The target is a DUF2004 domain-containing protein from Microbacterium.

Target sequence: MGIEHDFFGVIESDASGSLYWSETVDAGDQTVDVSLSAPADTAVSDEALEVAQAMIATLEGLDMRAREALVAELGTPASDVTAFLLDIDEQFGPELASFITRESGDRDIDVLRSLELLRVVFHPHQVGEGDAFVSLEFALAPDESELALLVHLSIRGETVSTEYLD

Starting nanobody, numbered sequentially along its chain: QVQLQESGGGLVQPGGSLRLSCSASGSIRGIEITGWYRQALGKQRELVANIFSFGDISYIDSVKGRFTISRDNAKNMVYLQMNSLKPEDTAVYFCNARKFARSSGTPDEFYWGQGTQVTVSS

Structure prediction before any mutation:
Amino acid sequence: MGIEHDFFGVIESDASGSLYWSETVDAGDQTVDVSLSAPADTAVSDEALEVAQAMIATLEGLDMRAREALVAELGTPASDVTAFLLDIDEQFGPELASFITRESGDRDIDVLRSLELLRVVFHPHQVGEGDAFVSLEFALAPDESELALLVHLSIRGETVSTEYLD
Amino acid sequence: QVQLQESGGGLVQPGGSLRLSCSASGSIRGIEITGWYRQALGKQRELVANIFSFGDISYIDSVKGRFTISRDNAKNMVYLQMNSLKPEDTAVYFCNARKFARSSGTPDEFYWGQGTQVTVSS
């Protein structure tokens, strides 16, 4: 059971009325898990689905924007990004260097640039200015570490918040 | 693999309450939906409630207002508080976890607990 959409195909609907869709999507040389979900009794407009479609079609751009939000938090003491970087350094120790894909002379920036984009989740029912419309999950060496950073962006692509998952 | 273990079932009179618990262990990264299903004797298993990885919650109509799903991420626990129980709520209740497929054309992964019996009778 579900809703048919020209781009998404079938958006699954369960017995509660919740909506759900997922696919893998290429973003440059990355293959990323992309999903969309909304709870029952919420409004999901055609406009919200069109914005999600556009973001998926240009996923590399969304990825770059999210990574810029992470780097912007480096100057903020006790931020979630700073906490993540401390725990990554402690967890990997000397092995951290083997996971850095590009060196710039700034280890914190190098770690953030070496993160893998694991998944992108759309919340098409959350369309206000302070609402997370899309969430991007990043991890360093996800086979070695469960630590992750989330970037939450609004429907306009503006940063809502960042979150450290430990 | 994900291992799920339910507890909290039992016998209760109509109008009573029970709280079900589900613990998750193993490789829990990537679980997108956790929830409760139930199966009454001679019937197919049916959804009761879902909670999504980012916190959204949904219920089937027959339990809205009576049941509350909740989650404690630090303990990897999901709960179902069942109030105002009715004889028609009698079923085996199963905890479920769903991971989305990692590639196009492959099915999502579903993990199930062993179930816990809830019996509502006078």

All structures and binding changes here are computed predictions, not experimental observations.

## Variant 1

Is Ala101Pro/Ser103Arg, in the binder's CDR3, predicted to be affinity-enhancing, affinity-reducing or neutral?

Result: Affinity-enhancing in the prediction, so it becomes the incumbent, the design that further swaps build on. The old residues graze the target around Thr24 and Asp33, and the new ones only graze Asp33. Binder Phe100 trades packing on target Tyr20 for Asp33. Proline may stiffen the loop, but these contacts do not explain the gain.

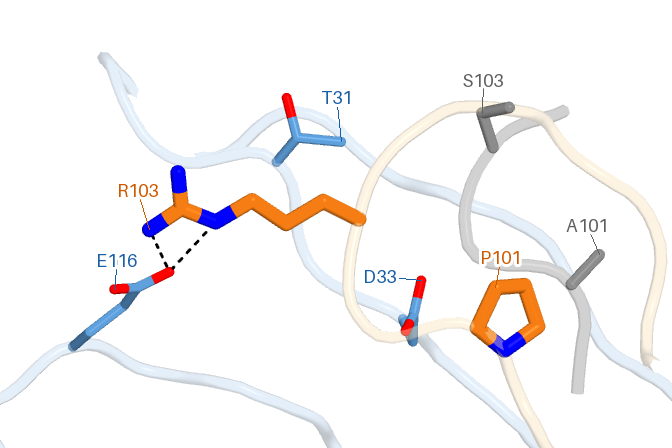
Ala101Pro/Ser103Arg, with the old binder laid onto the new pose, shows old side chains in gray, new ones in orange and target Thr31, Asp33 and Glu116 in blue. Each close-up shows one of several predicted models, with close polar atoms joined by dashes; some don't hold up in repeat predictions, and the text doesn't count them.

## Variant 2

Is Glu32Asp/Ser53Asn, spanning CDR1 and CDR2, likely to gain or lose affinity?

Result: Likely to gain a great deal, and this is the new incumbent. The shorter acid keeps the salt bridge to target Arg119, while position 53 loses its faint contact there. The binder shifts: its Gly30 backbone hydrogen-bonds to Arg119, and its Arg29 and Phe52 meet target Leu165 and Ala38, respectively. A shorter bridge may seat it better, though neither swap is tested alone.

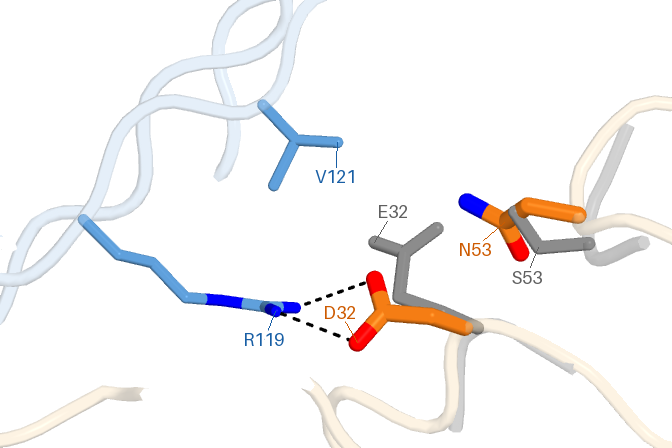
Glu32Asp/Ser53Asn is shown in the new pose beside target Arg119 and Val121.

## Variant 3

Does Asp56Tyr, in CDR2, weaken predicted binding?

Result: Yes, predicted binding is far weaker. Binder Asp56 rests against target Pro39 and hydrogen-bonds to His125, whereas the variant cannot be placed reliably. A bulky ring probably fits poorly where a short acid meets the histidine.

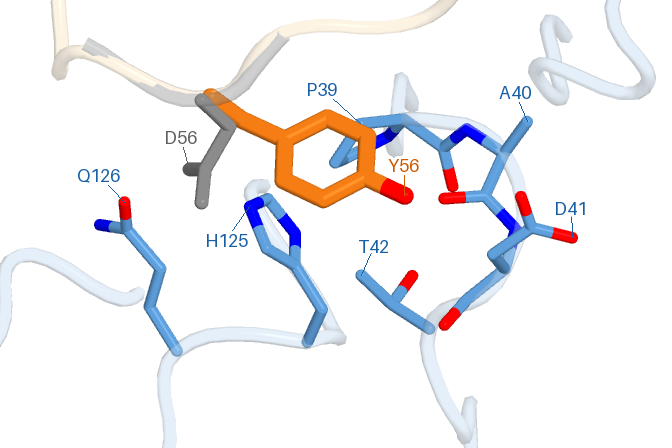
Asp56Tyr is laid onto the earlier pose beside target Pro39, Asp41, His125 and Gln126.

## Variant 4

How should Phe54Leu/Ser104Gln be classed for predicted affinity: enhancing, reducing or neutral?

Result: Affinity-reducing, as modelled. In CDR2, Phe54 lies against target His123, Gln126, Ala132 and His152, but leucine reaches only His123. In CDR3, Gln104 keeps serine's contacts with target Thr31 and Asp33. Binder Ser58 also loses its hydrogen bonds, though others form elsewhere. The missing ring is the likelier cause.

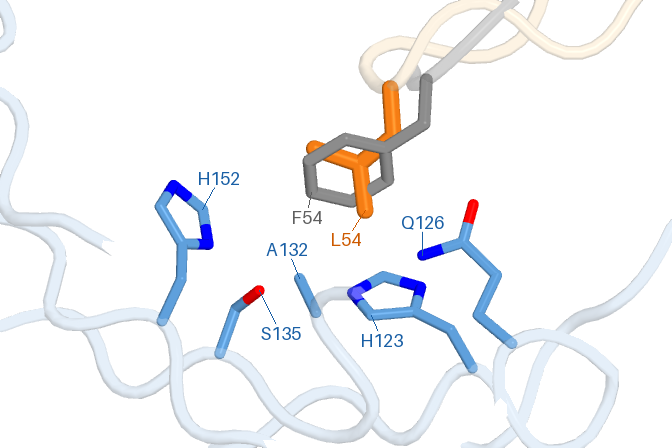
Phe54Leu is shown with target His123, Gln126, Ala132, Ser135 and His152.

## Variant 5

Should we expect Asn53Arg/Arg102Gly to gain or lose affinity?

Result: Expect a large loss. In CDR3, Arg102 lies along target Arg119 and forms a salt bridge with Glu137; glycine does neither. Binder position 53, previously free of steady contact, takes over the bridge but brings its positive charge near Arg119, and the pose shifts. Repulsion and lost packing may both contribute.

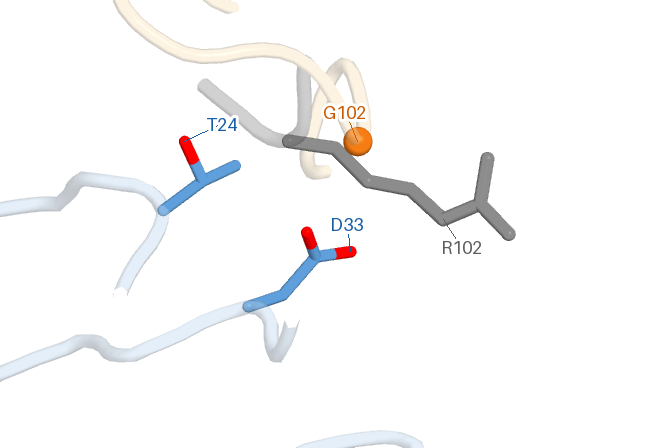
Arg102Gly is shown in the new pose with target Thr24 and Asp33.

## Variant 6

Is Asp32Leu/Arg103Gly predicted to make a weaker binder?

Result: Yes, much weaker by prediction. Binder Leu32 leans on target Tyr20 instead of pairing with Arg119. The incumbent's Arg103 has a backbone hydrogen bond to target Asp33, packing against Pro142 and a salt bridge to Asp143, all lost with glycine. The binder moves, plausibly because charged anchors in both loops are gone.

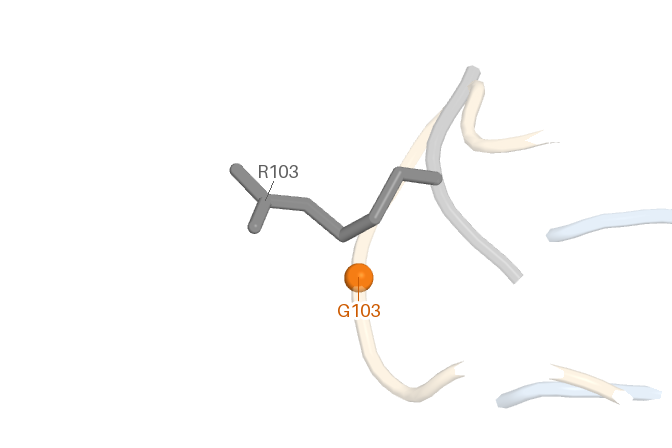
Arg103Gly is shown in the new pose, with no target residue near enough to draw.

## Variant 7

Would Asp32Tyr/Asn50Met enhance, reduce or preserve computed affinity?

Result: It sharply reduces computed affinity. In the incumbent, Asp32 pairs with target Arg119, while Asn50 in CDR2 only brushes target Asp14. The lost charge is a reasonable suspect, but the variant yields no dependable structure to check.

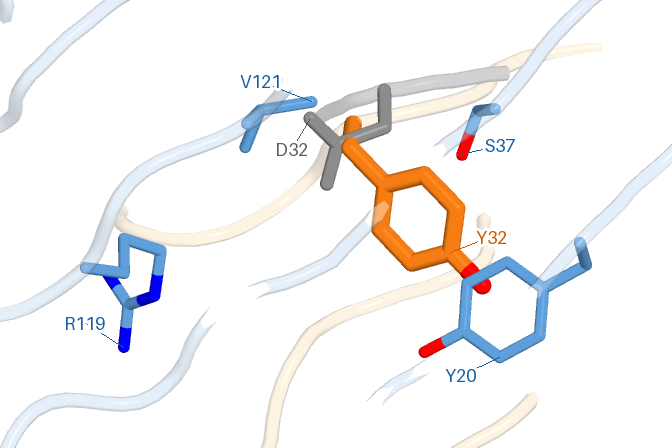
Asp32Tyr appears with target Tyr20, Ser37, Arg119 and Val121.

## Variant 8

Is affinity likely to rise or fall with Tyr59Phe/Phe100Met?

Result: Likely to fall steeply. Binder Tyr59 in CDR2 hardly meets target Ser16, but Phe100 in CDR3 covers Tyr20, Ser35, Ser37 and Val121 on the target's strands. Flexible methionine may cover that surface less well than a flat ring, although the variant's placement is uncertain.

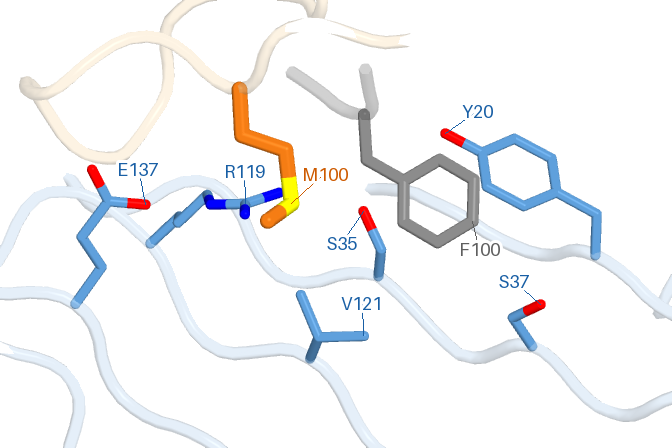
Phe100Met is laid onto the earlier pose near target Tyr20, Ser35, Ser37 and Val121.

## Variant 9

Does Phe52Gln/Ser58Gln, in CDR2, weaken modelled binding?

Result: Yes, modelled binding is far weaker. Binder Phe52 sits against target Ser18, Ala38 and Pro39, and binder Ser58 hydrogen-bonds to Ser18 and the Ala40 backbone. No trustworthy pose emerges with the glutamines, which may be too polar for the first role and too long for the second.

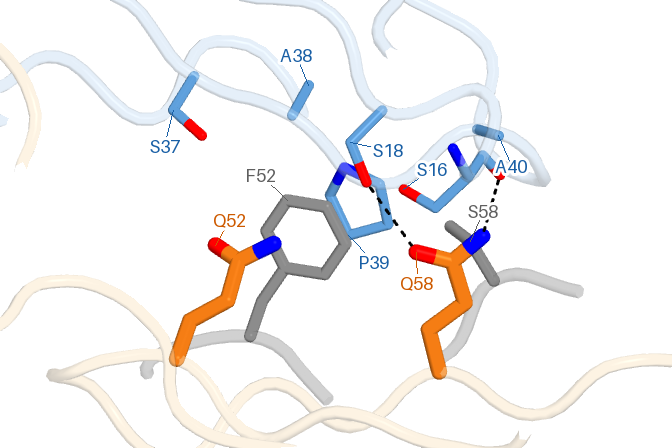
Phe52Gln/Ser58Gln appears with target Ser18, Ala38, Pro39 and Ala40.

## Variant 10

Is Pro101Arg/Arg103Asn, in CDR3, expected to be affinity-enhancing, affinity-reducing or neutral?

Result: Strongly affinity-reducing, by prediction. Position 101 exchanges packing on target Asp33 for a hydrogen bond to the Ser22 backbone. Binder Asn103 merely skims target Glu23 and Thr24, giving up Asp33, Pro142 and Asp143. The pose shifts, and binder Asp32 loses its salt bridge. Where the loop carries its charge appears to matter, though losing proline may also hurt.

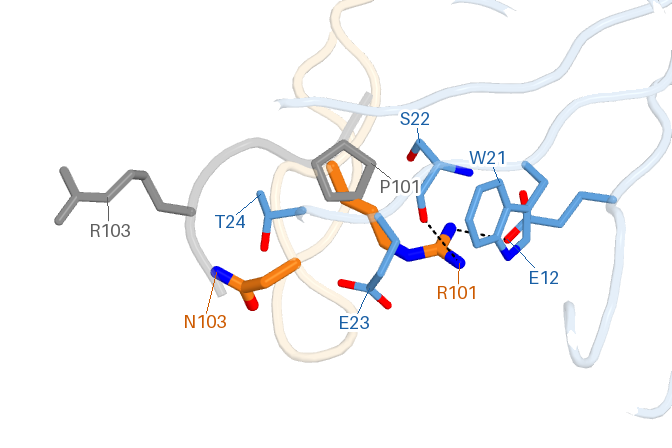
Pro101Arg/Arg103Asn is shown in the new pose near target Ser22, Glu23 and Thr24.

## Variant 11

Is Gly30Ala/Asp32Trp, in CDR1, likely to gain or lose affinity?

Result: Likely to lose heavily. Both original residues hold target Arg119, Gly30 through its backbone and Asp32 through its charge. Added bulk and a missing acid could disrupt that arrangement, but the new contacts cannot be assigned with confidence.

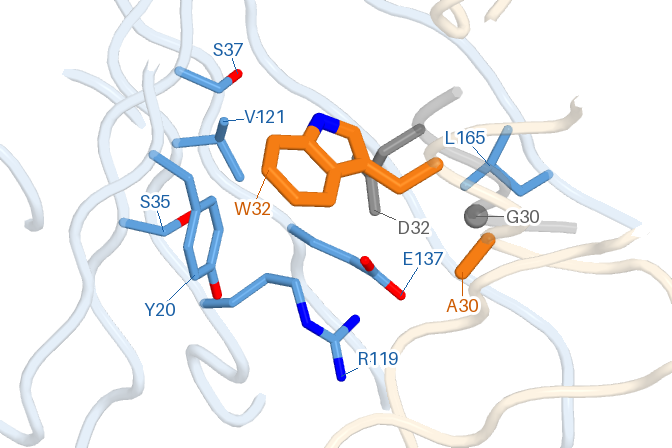
Gly30Ala/Asp32Trp appears with target Tyr20, Arg119, Glu137 and Leu165.

## Variant 12

Should Asn50Tyr/Phe52Met, in CDR2, be expected to weaken binding?

Result: Yes, it is expected to be much weaker. Binder Asn50 has only a glancing contact with target Asp14, while Phe52 supplies packing against target Ser18, Ala38 and Pro39. The variant finds no convincing placement. Tyrosine might crowd the interface, or methionine might fail to replace the ring.

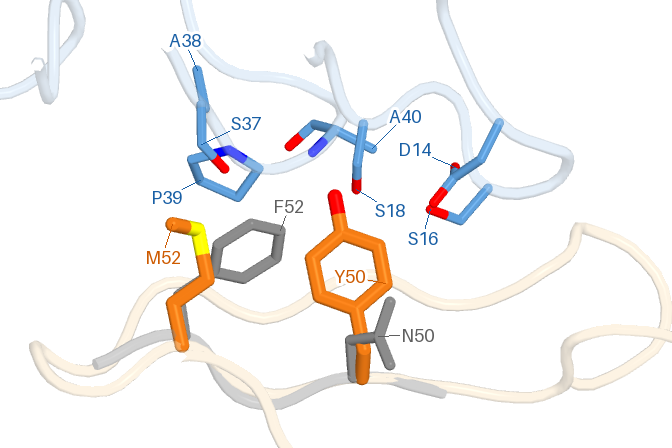
Asn50Tyr/Phe52Met is laid onto the earlier pose near target Asp14, Ser18, Ala38 and Pro39.

## Variant 13

Does Ile57Phe/Arg103Gln count as enhancing, reducing or neutral for predicted affinity?

Result: Predicted affinity is greatly reduced. Ile57 in CDR2 scarcely reaches target Pro39, whereas binder Arg103 pairs with target Asp143, a salt bridge that neutral glutamine cannot make. That loss is a plausible cause, but with the pose unresolved, the larger residue at 57 cannot be excluded.

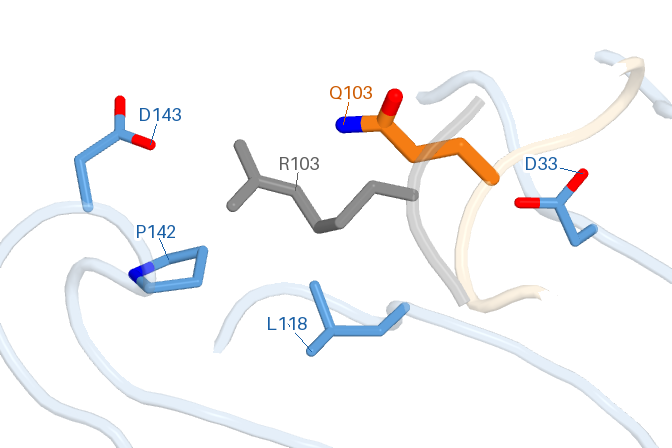
Arg103Gln is laid onto the earlier pose beside target Asp33, Leu118, Pro142 and Asp143.

## Variant 14

Would you expect Ile33Val/Phe54Tyr to gain or lose affinity?

Result: A large loss is predicted. Ile33 in CDR1 only grazes target Ser37, while binder Phe54 nestles among target His123, Gln126, Ala132 and His152. An added hydroxyl may not fit there, or valine may support CDR1 less well. No reliable pose is available to decide.

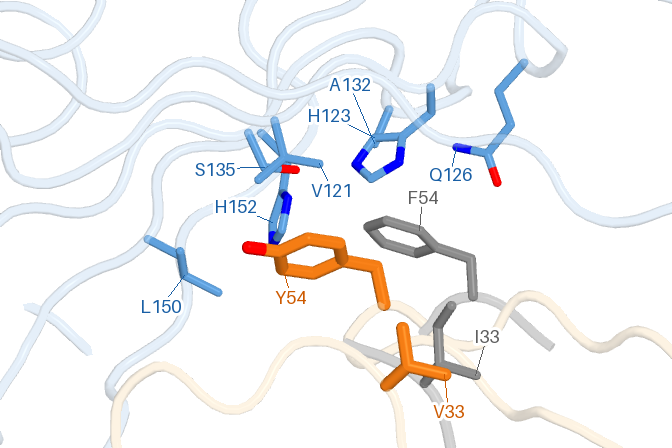
Ile33Val/Phe54Tyr appears with target His123, Gln126, Ala132 and His152.

## Variant 15

Does Asp32Glu/Phe100Leu make computed binding weaker?

Result: Yes, computed binding is far weaker, and the variant's position on the target is unclear. Glutamate at binder position 32 can pair with target Arg119, as in the starting design, but may not suit the pose adopted with aspartate. Leucine also removes the ring that spans target Tyr20, Ser35, Ser37 and Val121. Preserving charge and hydrophobicity seems insufficient.

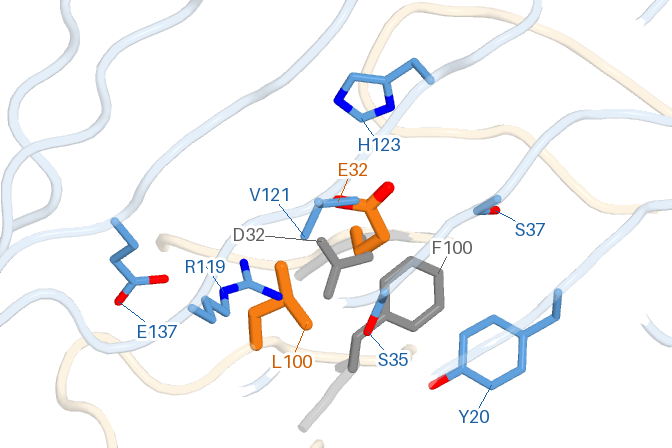
Asp32Glu/Phe100Leu is laid onto the earlier pose near target Tyr20, Ser37, Arg119 and Val121.

## Variant 16

Is Ile57Thr, in CDR2, likely to gain or lose affinity?

Result: Likely to gain, and it becomes the incumbent. Threonine, like isoleucine, only brushes target Pro39. Over in CDR3, Ser104 adds a hydrogen bond to the backbone of target Thr31. A small polar residue may suit this peripheral position, but the local contacts do not explain the gain.

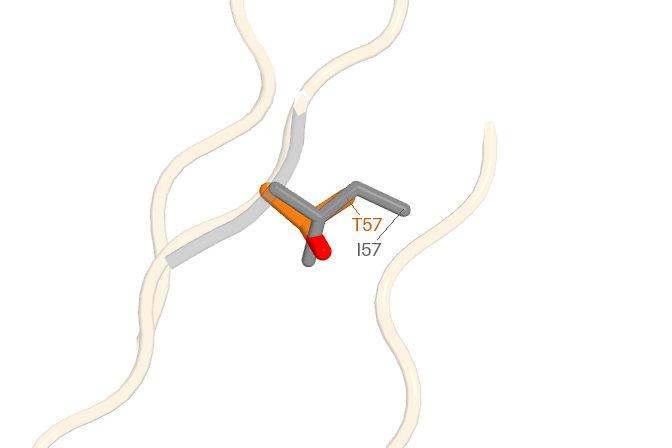
Ile57Thr is shown with no target residue close enough to draw.

## Variant 17

Is Phe52Asp/Tyr59Trp, in CDR2, predicted to give a weaker binder?

Result: Yes, a far weaker one is predicted, with no well-defined pose. The incumbent's Phe52 rests on target Ala38 and Pro39, and its Tyr59 just skims target Ser16. Placing a charge against that nonpolar patch is probably costly, although tryptophan's bulk may contribute.

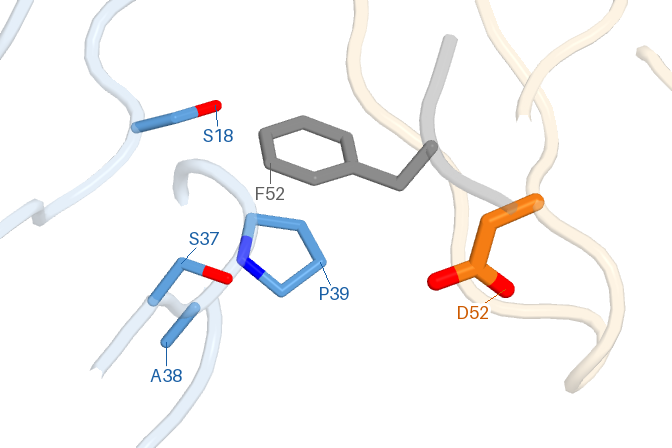
Phe52Asp appears with target Ser18, Ser37, Ala38 and Pro39.

## Variant 18

Is Ile33Leu, in CDR1, modelled as affinity-enhancing, affinity-reducing or neutral?

Result: Strongly affinity-reducing, as modelled. Isoleucine's light touch on target Ser37 disappears. Binder Ser104 loses its hydrogen bond to target Thr31, and binder Asp108 its packing on target Tyr20, while binder Phe52 regains target Ser18. These modest changes hardly explain so large a drop; isoleucine's branching may help shape the binder's loops.

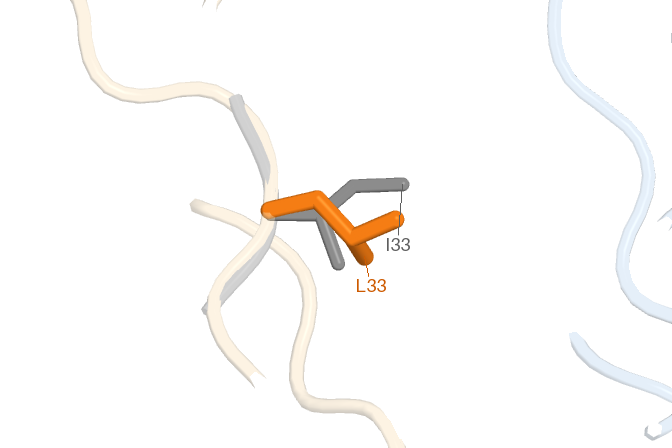
Ile33Leu is shown in the new pose, with no target residue near enough to draw.

## The resulting design

The best design overall is variant 16, which carries Glu32Asp/Ser53Asn/Ile57Thr/Ala101Pro/Ser103Arg and is predicted to bind far better than the starting nanobody.

Final sequence: QVQLQESGGGLVQPGGSLRLSCSASGSIRGIDITGWYRQALGKQRELVANIFNFGDTSYIDSVKGRFTISRDNAKNMVYLQMNSLKPEDTAVYFCNARKFPRRSGTPDEFYWGQGTQVTVSS

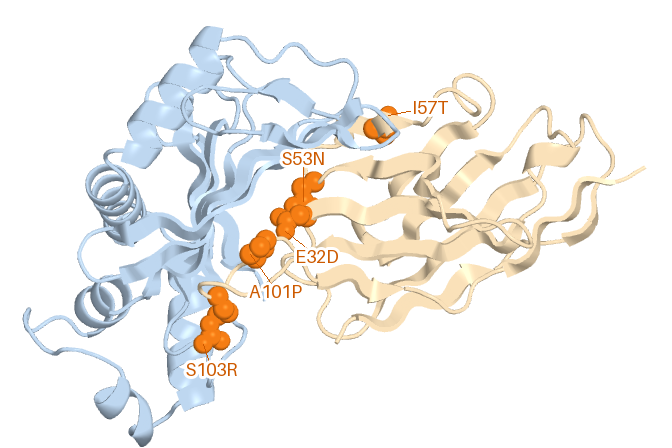
The whole final complex shows the target in pale blue, the binder in pale orange and side chains that differ from the start as orange spheres.

## What does this target want?

The predictions favor precisely placed charges. In CDR1, a short acid at 32 and the Gly30 backbone hold target Arg119. In CDR3, arginines at 102 and 103 pair with target Glu137 and Asp143, while the binder's Pro101 and Ser104 lie along the target strand bearing Thr31 and Asp33.

They also favor phenylalanine at binder position 52 against target Ala38 and Pro39, at 54 beside target His123 and His152, and at 100 across target Tyr20 and Val121. Short polar side chains suit the rest of the CDR2 contact, with Asp56 bonding to target His125, Ser58 to target Ser18 and Ala40, and Thr57 between them at the margin.

The predictions disfavor removing those charges, replacing those rings or enlarging the short polar residues, though most of this evidence comes from paired swaps that leave individual blame uncertain. They also favor keeping isoleucine at binder position 33, where even leucine fares poorly: a residue that hardly meets the target is not necessarily free to change.